Target, a bacterial four helix bundle protein: MTTSKYDLEDRAFNFAADVRLFCKNLTKSLINMDDIKQVIRSSGSVGANYIEANEPLGAKDFKMRLKIARKEAKESRYWLKLIKISSEIEEVNKIEELIQEATELNKILSSIINKAKD

Starting design, an 80-residue minibinder: SPADMSKDDRLAILVSMLARGDSRFRTGAEGLAFIRSFGIDLADDAAYRALAGVRLTARQRRRFLDAAIVRLVLSEDDDQ

The predicted pose of the binder on its target:
């Protein structure tokens, strides 16, 4: 399902939710347990920081919060790539879709950051 | 007309509105029309279409701008 019709807040939430559902079905091991913990945190932080950027009081910190959200999207992509290496994955297309979505969120956030005034 | 502006110029205006929380519309119908003036059709999304008759909260107005920005960023009018 294409996510181009959702706003960024919804896309970030759905990304975090999809990461959680994907990780729920992984066989956990000593090798991948920390990577899973890390991606759960980082994927949730994308949307959390975006929401903070849109607070009325957050207007002064708009660009800073977007940069943090972008950092968390980059980090999520990194952990997903490590999970792909470290885990037995039944649905390879699912993790590739998550990696692609993290990449897309990064591109969208970068475009917004580049147009935001200090 | 905003639709005649470059992708970069339209994006800059919409991002400025989002950053300041300064929307020019109060109802969903007004929001759909405003964003359509930028060449962006949110009415193809049932979630935004359902809000046409609704007087929008500040959060909902920001979400309209958010959706417009995403559509514009992802449009086929890429940087060269």
């Amino acid at each position: 399902m294409t996510t181009s019709k959702y706003d960024l807040e919804d896309r970030a939430f759905n990304f975090a939710a999809d990461v959680r559902l994907f990780c729920k079905n992984l066989t956990k091991s000593l090798i991948n347990m920390d990577d899973i913990k890390q991606v759960i945190r980082s994927s949730g932080s994308v949307g959390a920081n975006y929401i903070e950027a849109n607070e009325p009081l957050g207007a002064k910190d708009f660009k800073m919060r977007l940069k943090i959200a972008r950092k968390e999207a980059k980090e999520s992509r990194y952990w997903l790539k490590l999970i792909k290496i470290s885990s037995e994955i039944e649905e390879v297309n699912k993790i590739e879709e998550l990696i692609q979505e993290a990449t897309e969120l990064n591109k969208i956030l970068s475009s917004i950051i580049n147009k935001a005034k200090d | 007309s905003p639709a005649d502006m470059s992708k970069d110029d339209r994006l800059a205006i919409l991002v400025s509105m989002l950053a300041r929380g300064d929307s020019r519309f109060r109802t969903g119908a007004e929001g759909l029309a405003f964003i359509r003036s930028f060449g962006i059709d949110l009415a193809d999304d049932a979630a935004y279409r359902a809000l046409a008759g609704v007087r929008l909260t500040a959060r909902q107005r920001r979400r309209f701008l958010d959706a417009a920005i995403v559509r514009l960023v992802l449009s086929e009018d890429d940087d060269q």

All structures here were predicted, and every binding outcome was computed from their interfaces rather than measured.

## Variant 1: D45N

D45N, in a binder loop, left predicted affinity about the same. The aspartate had no steady contact with the target, and the asparagine only grazed target S4, K5 and Y6. Removing a charge so far out on the rim apparently mattered little, and the starting design remained the parent.

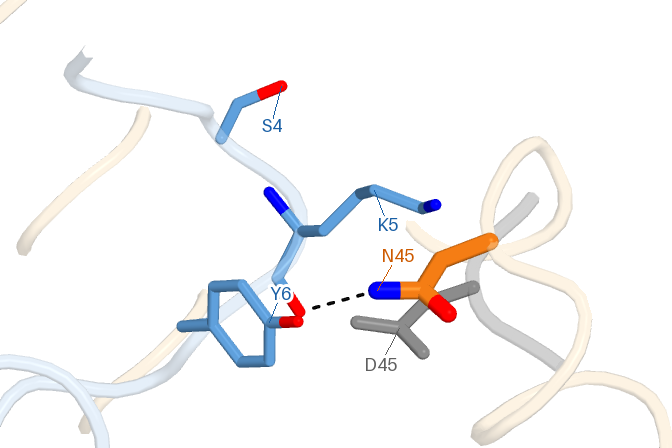
Binder D45N beside target S4, K5 and Y6, with the old side chain in gray, the new one in orange and target residues in blue. Only one of the repeated predictions is pictured each time, with dashes for its possible hydrogen bonds; the text counts only contacts that most of the models share.

## Variant 2: L11N

Predicted binding was weaker with L11N, in binder helix 1. The leucine had rested against target K115, whereas the variant could not be placed on the target with confidence. Lysine has a long hydrocarbon stem beneath its charge, which a short, polar asparagine would probably cover less well. The edit was dropped.

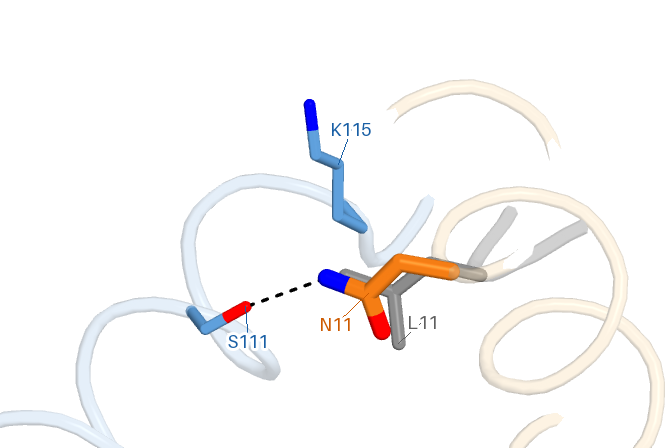
Binder L11N with target S111 and K115.

## Variant 3: R63Y

R63Y, in binder helix 4, made computed binding go down sharply. The arginine had lain against target D7 and formed salt bridges with both D7 and D10. Tyrosine offers these carboxylates a bulky ring and no positive charge, which may be why no reliable pose emerged. The parent was unchanged.

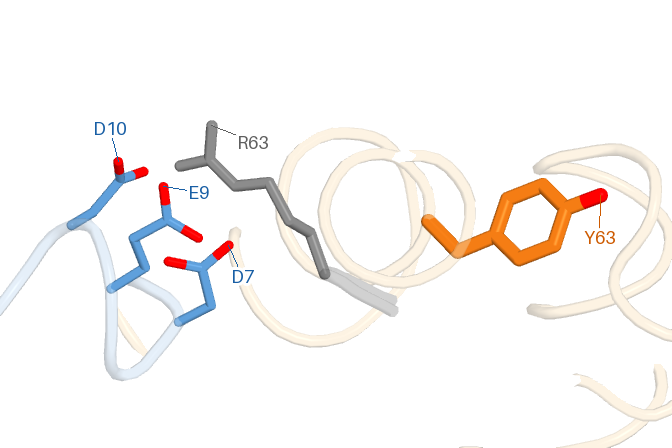
Binder R63Y, overlaid on the parent's pose, with target D7, E9 and D10.

## Variant 4: D66Q

With D66Q, also in helix 4, predicted affinity held roughly level. The aspartate had touched target D7, L8 and Y50 and made hydrogen bonds to Y50 and the backbone of L8 and E9, but its charge sat close to that of D7. Glutamine removed this repulsion and kept only the contacts with Y50. Elsewhere, binder A67 gained contact with target Y6, while binder Y48 lost its hydrogen bond to D7. Gains and losses may have cancelled, and the edit was not kept.

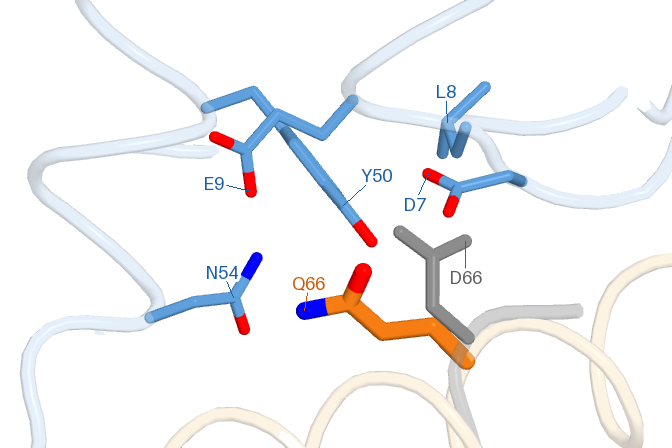
Binder D66Q among target D7, L8, E9, Y50 and N54.

## Variant 5: R63K

Predicted affinity rose greatly with R63K, in helix 4. Like the arginine, the lysine lay against target D7 and formed salt bridges with D7 and D10, so these contacts do not explain the gain. Its more compact charged tip may have fitted the acidic pair better. Together with R63Y, the result suggested that this site favors a slender, positive side chain. This variant became the parent.

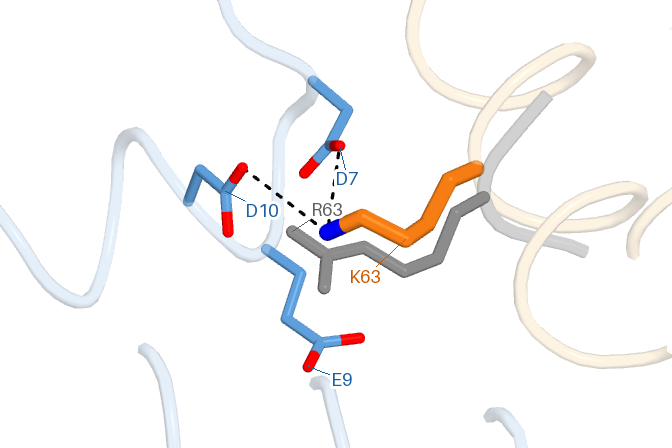
Binder R63K with target D7, E9 and D10.

## Variant 6: D45Y

The loop edit D45Y was computed to be unfavorable. In the new parent, D45 rested against target K5. Tyrosine kept that contact and reached Y6 as well, but binder V73 lost touch with target K107. The added surface evidently brought no net benefit, perhaps because a negative charge near K5 was gone or the binder had shifted. The edit was discarded.

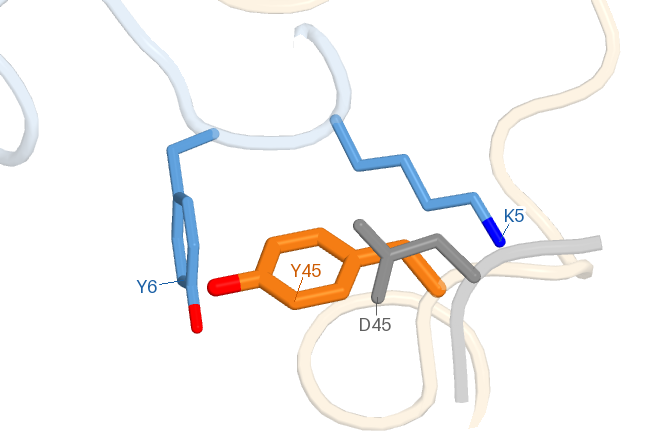
Binder D45Y next to target K5 and Y6.

## Variant 7: V15L

V15L, in helix 1, was expected to reduce affinity substantially. The valine had nestled against target I112, K115 and A116, and with leucine the binder's placement became uncertain. Both residues are hydrophobic, so the likely problem was shape: leucine reaches farther and may not fit where valine did. The parent kept V15.

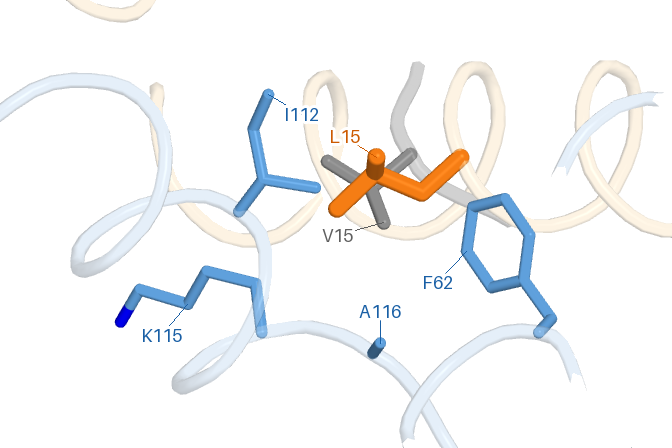
Binder V15L with target F62, I112, K115 and A116.

## Variant 8: V73D

Computed binding dropped steeply for V73D, in helix 4. The valine had covered target K107, I108 and S111, while the variant gave no dependable pose. Although K107 might seem a partner for aspartate, pressing a carboxylate against I108 would mean stripping away its water, a cost that probably dominated. The edit was not carried forward.

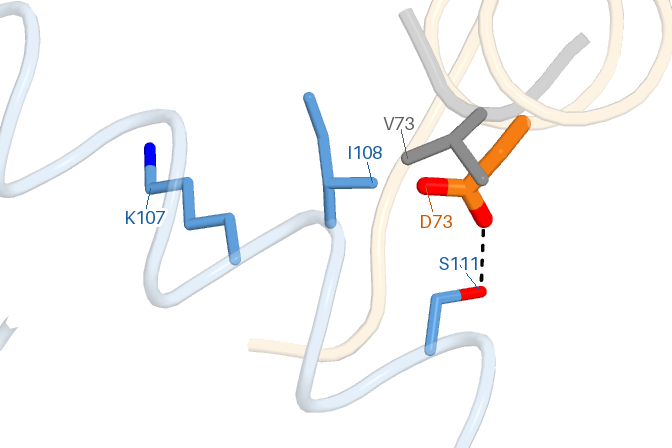
Binder V73D facing target K107, I108 and S111.

## Variant 9: V70M

V70M, in helix 4, gave much weaker predicted binding. Methionine retained the valine's contacts with target L8 and I108 and extended to target R11, and binder R62 gained a hydrogen bond to the backbone of target N54. However, binder K63 no longer packed against D7, and binder V73 and L74 both came away from K107. The longer side chain may have wedged the helix out of position. V70 stayed in the parent.

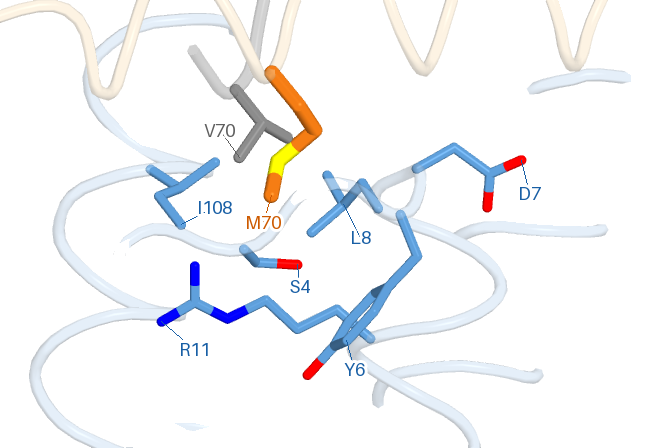
Binder V70M with target S4, Y6, D7, L8, R11 and I108.

## Variant 10: L18D

With L18D, in helix 1, predicted affinity fell a long way. The leucine had leaned on the ring of target F62, and the variant had no trustworthy binding position. A short, charged aspartate is a poor partner for an aromatic face, so the loss of hydrophobic contact was a plausible cause. The edit was dropped.

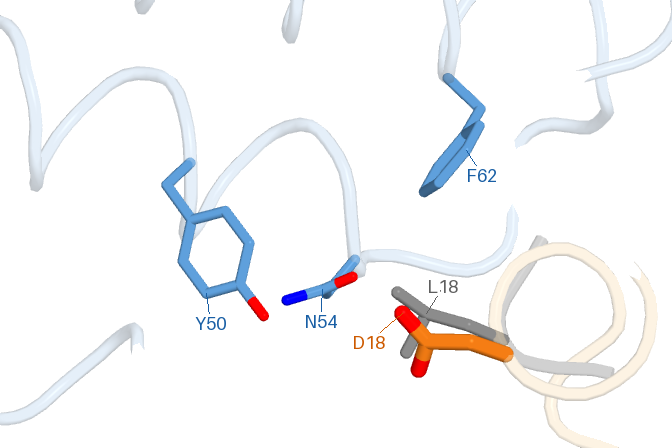
Binder L18D near target Y50, N54 and F62.

## Variant 11: V15Q

V15Q, in helix 1, was computed to be strongly unfavorable. The binder took up a different pose, in which glutamine made no lasting target contact in place of the valine's packing with I112, K115 and A116. Glutamine is polar and, like leucine, longer than valine, so both edits pointed to a site suited to a compact nonpolar residue. The parent was retained.

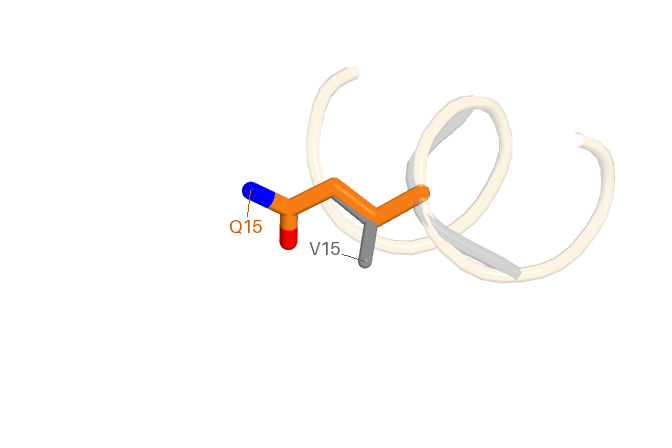
Binder V15Q, with the parent laid onto the new pose and no target residue close enough to be drawn.

## Variant 12: R59F

Predicted binding weakened greatly with R59F, in helix 4. Phenylalanine still touched target E9 but could not replace the arginine's salt bridge to it. Farther along the helix, binder V73 and L74 lost contact with target K107, which suggested that the charge pair had helped seat the whole helix. The edit was set aside.

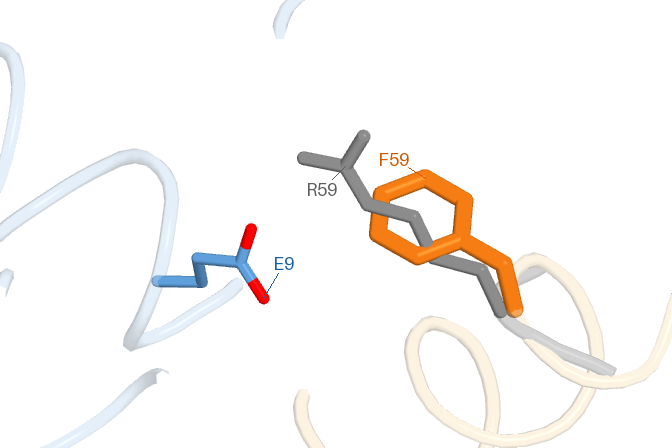
Binder R59F beside target E9.

## Variant 13: D45S

D45S, in the loop, lowered computed binding. The aspartate had touched target K5, whereas the smaller serine made no consistent target contact. Serine and tyrosine both removed a negative charge near that lysine, a possible shared cause. Asparagine had done so without a penalty, but in the starting design, where D45 did not steadily touch K5. The parent kept D45.

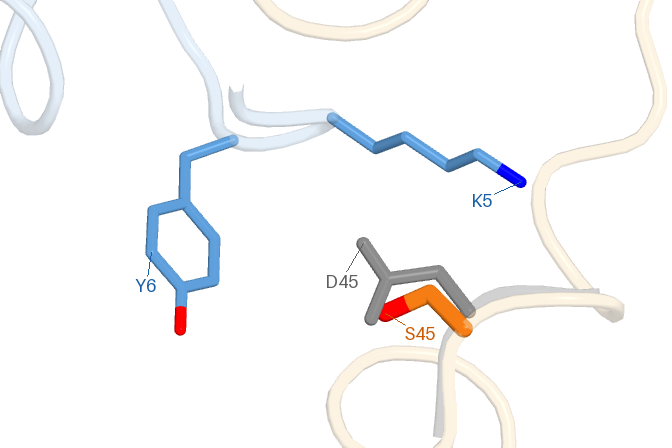
Binder D45S with target K5 and Y6.

## Variant 14: A19R

For A19R, in helix 1, a large fall in affinity was predicted. The alanine's methyl group had sat against target F62, and with arginine the complex could not be modelled confidently. Arginine can pair well with aromatic rings, but a spot reached by a single methyl probably left too little room for it. The edit went no further.

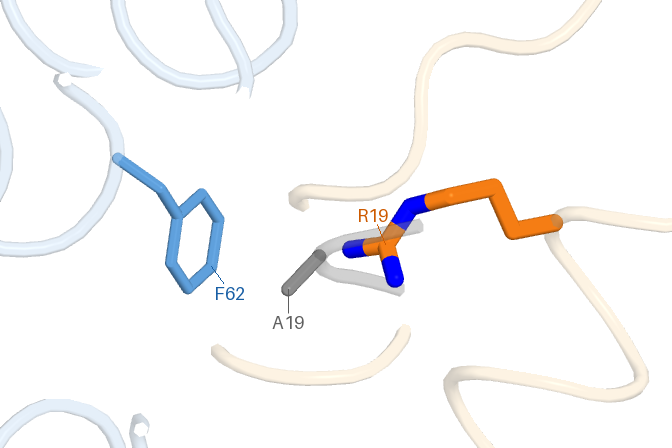
Binder A19R, overlaid on the parent's pose, with target F62.

## Variant 15: V73F

V73F, in helix 4, sent computed binding far down. The valine's contacts with target K107, I108 and S111 gave way to an uncertain pose. Phenylalanine preserved the nonpolar character but added a large, rigid ring. Taken with V73D, this implied that the position needed both modest size and hydrophobicity. The parent did not change.

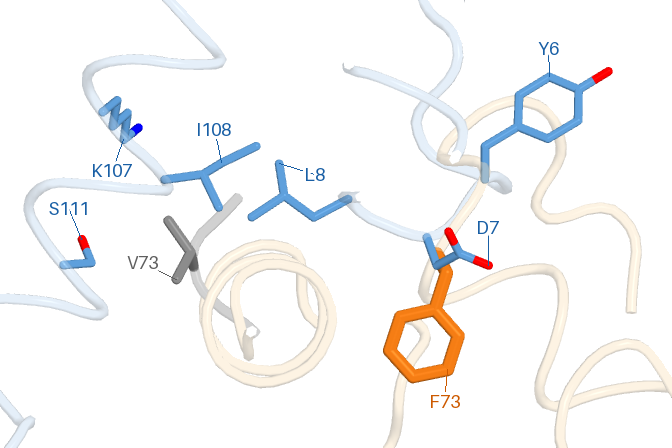
Binder V73F, overlaid on the parent's pose, with target Y6, D7, L8, K107, I108 and S111.

## Variant 16: A12E

A12E, in helix 1, was expected to reduce affinity greatly. The alanine had only brushed target K115, and although glutamate could in principle pair with that lysine, the variant settled into no credible pose. So slight a contact does not explain the loss. Crowding, or repulsion from binder D8 one helical turn away, may have contributed. The edit was discarded.

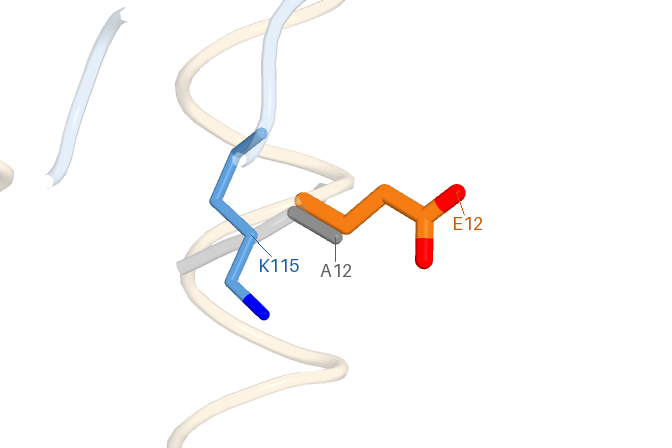
Binder A12E near target K115.

## Variant 17: D8L

Predicted affinity fell with D8L, in binder helix 1. The aspartate had both packed against target K115 and formed a salt bridge with it, while the leucine hardly reached it. Binder L11 and V15 already supplied nonpolar contact to this lysine, and position 8 seemed better used to meet its charged tip. D8 was retained.

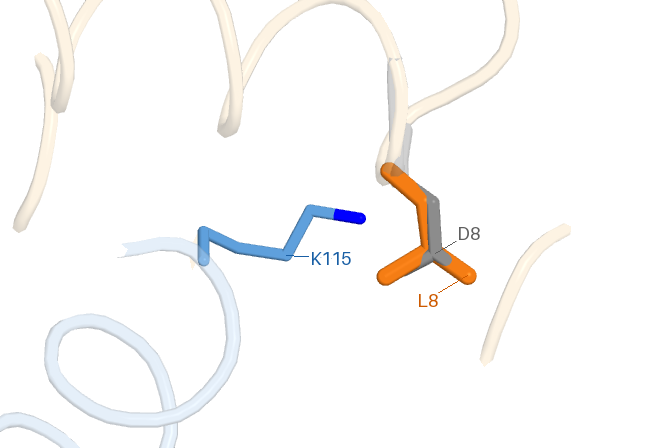
Binder D8L with target K115.

## Variant 18: Y48D

The helix 3 edit Y48D weakened predicted binding. The tyrosine had formed a hydrogen bond with target D7, whereas the shorter aspartate made no stable target contact and carried the same charge as D7. Binder D66 also lost its packing with target L8 and its hydrogen bond to the E9 backbone, and binder A67 came away from D7. The tyrosine may therefore have steadied this whole patch, and it stayed in the parent.

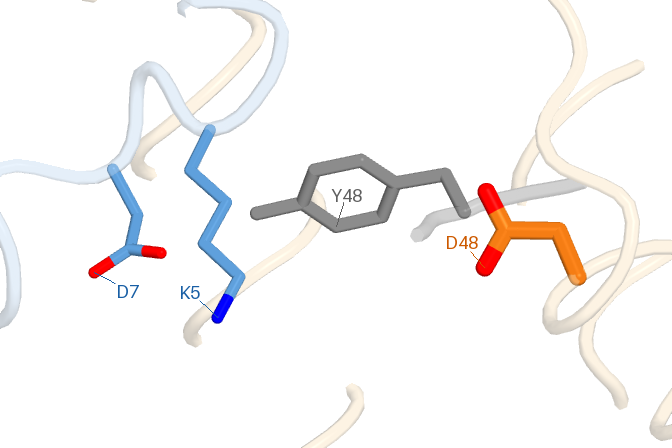
Binder Y48D with target K5 and D7.

## Variant 19: D66S

Predicted binding was stronger with D66S, in helix 4. Of the aspartate's contacts with target D7, L8, E9 and Y50, serine kept only the hydrogen bond to the L8 backbone, but the repulsion with D7 was gone. Glutamine had removed that charge too, without a gain, although in an earlier parent. Serine's advantage may have been that it was neutral yet small enough to preserve the backbone bond and binder Y48's bond to D7. The edit was carried forward.

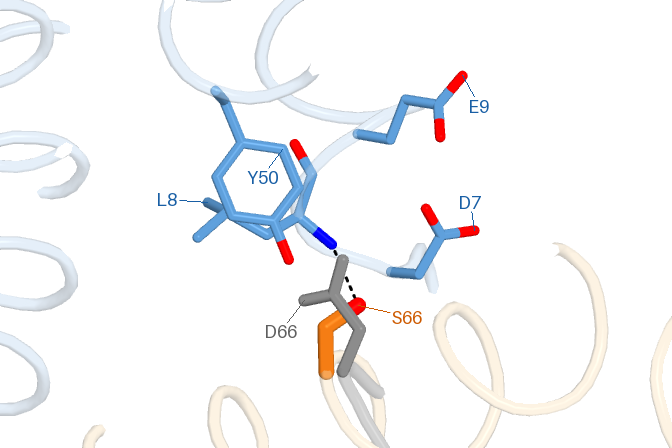
Binder D66S among target D7, L8, E9 and Y50.

## Final design

The best design carried R63K and D66S. Its interface was modelled with confidence, and its predicted binding was much stronger than that of the starting design.

Final sequence: SPADMSKDDRLAILVSMLARGDSRFRTGAEGLAFIRSFGIDLADDAAYRALAGVRLTARQRRKFLSAAIVRLVLSEDDDQ

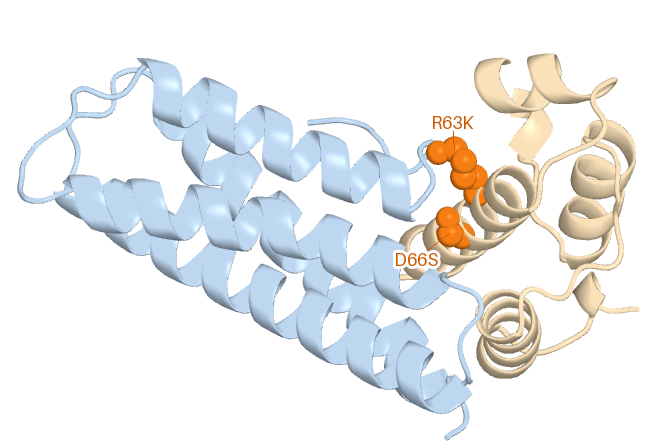
The final complex, with the target in pale blue, the binder in pale orange and the changed side chains, K63 and S66, as orange spheres.

## What the predictions favored

At the target's acidic patch of D7, E9 and D10, the predictions favored positive charge at binder positions 59 and 63, with lysine well ahead of arginine at 63. They also favored a small, neutral hydrogen-bonding residue at 66 and the long reach of tyrosine at 48. Aspartate was preferred at binder position 8, opposite target K115, and more tentatively at 45, near target K5.

The nonpolar contacts appeared to depend on close fit. The predictions favored valine at binder position 15 against target I112, K115 and A116, at 70 against L8 and I108, and at 73 against K107, I108 and S111. They also favored leucine at 11 along K115, leucine at 18 and alanine at 19 against F62, and alanine at 12. Binder R62, A67, I69 and L74 contributed contacts but were never varied.

The changes to avoid, by these predictions, were enlarging the close-fitting valines and alanines, putting polar or charged groups on the nonpolar contacts, trading salt bridges for hydrophobic bulk, and placing negative charge beside target D7.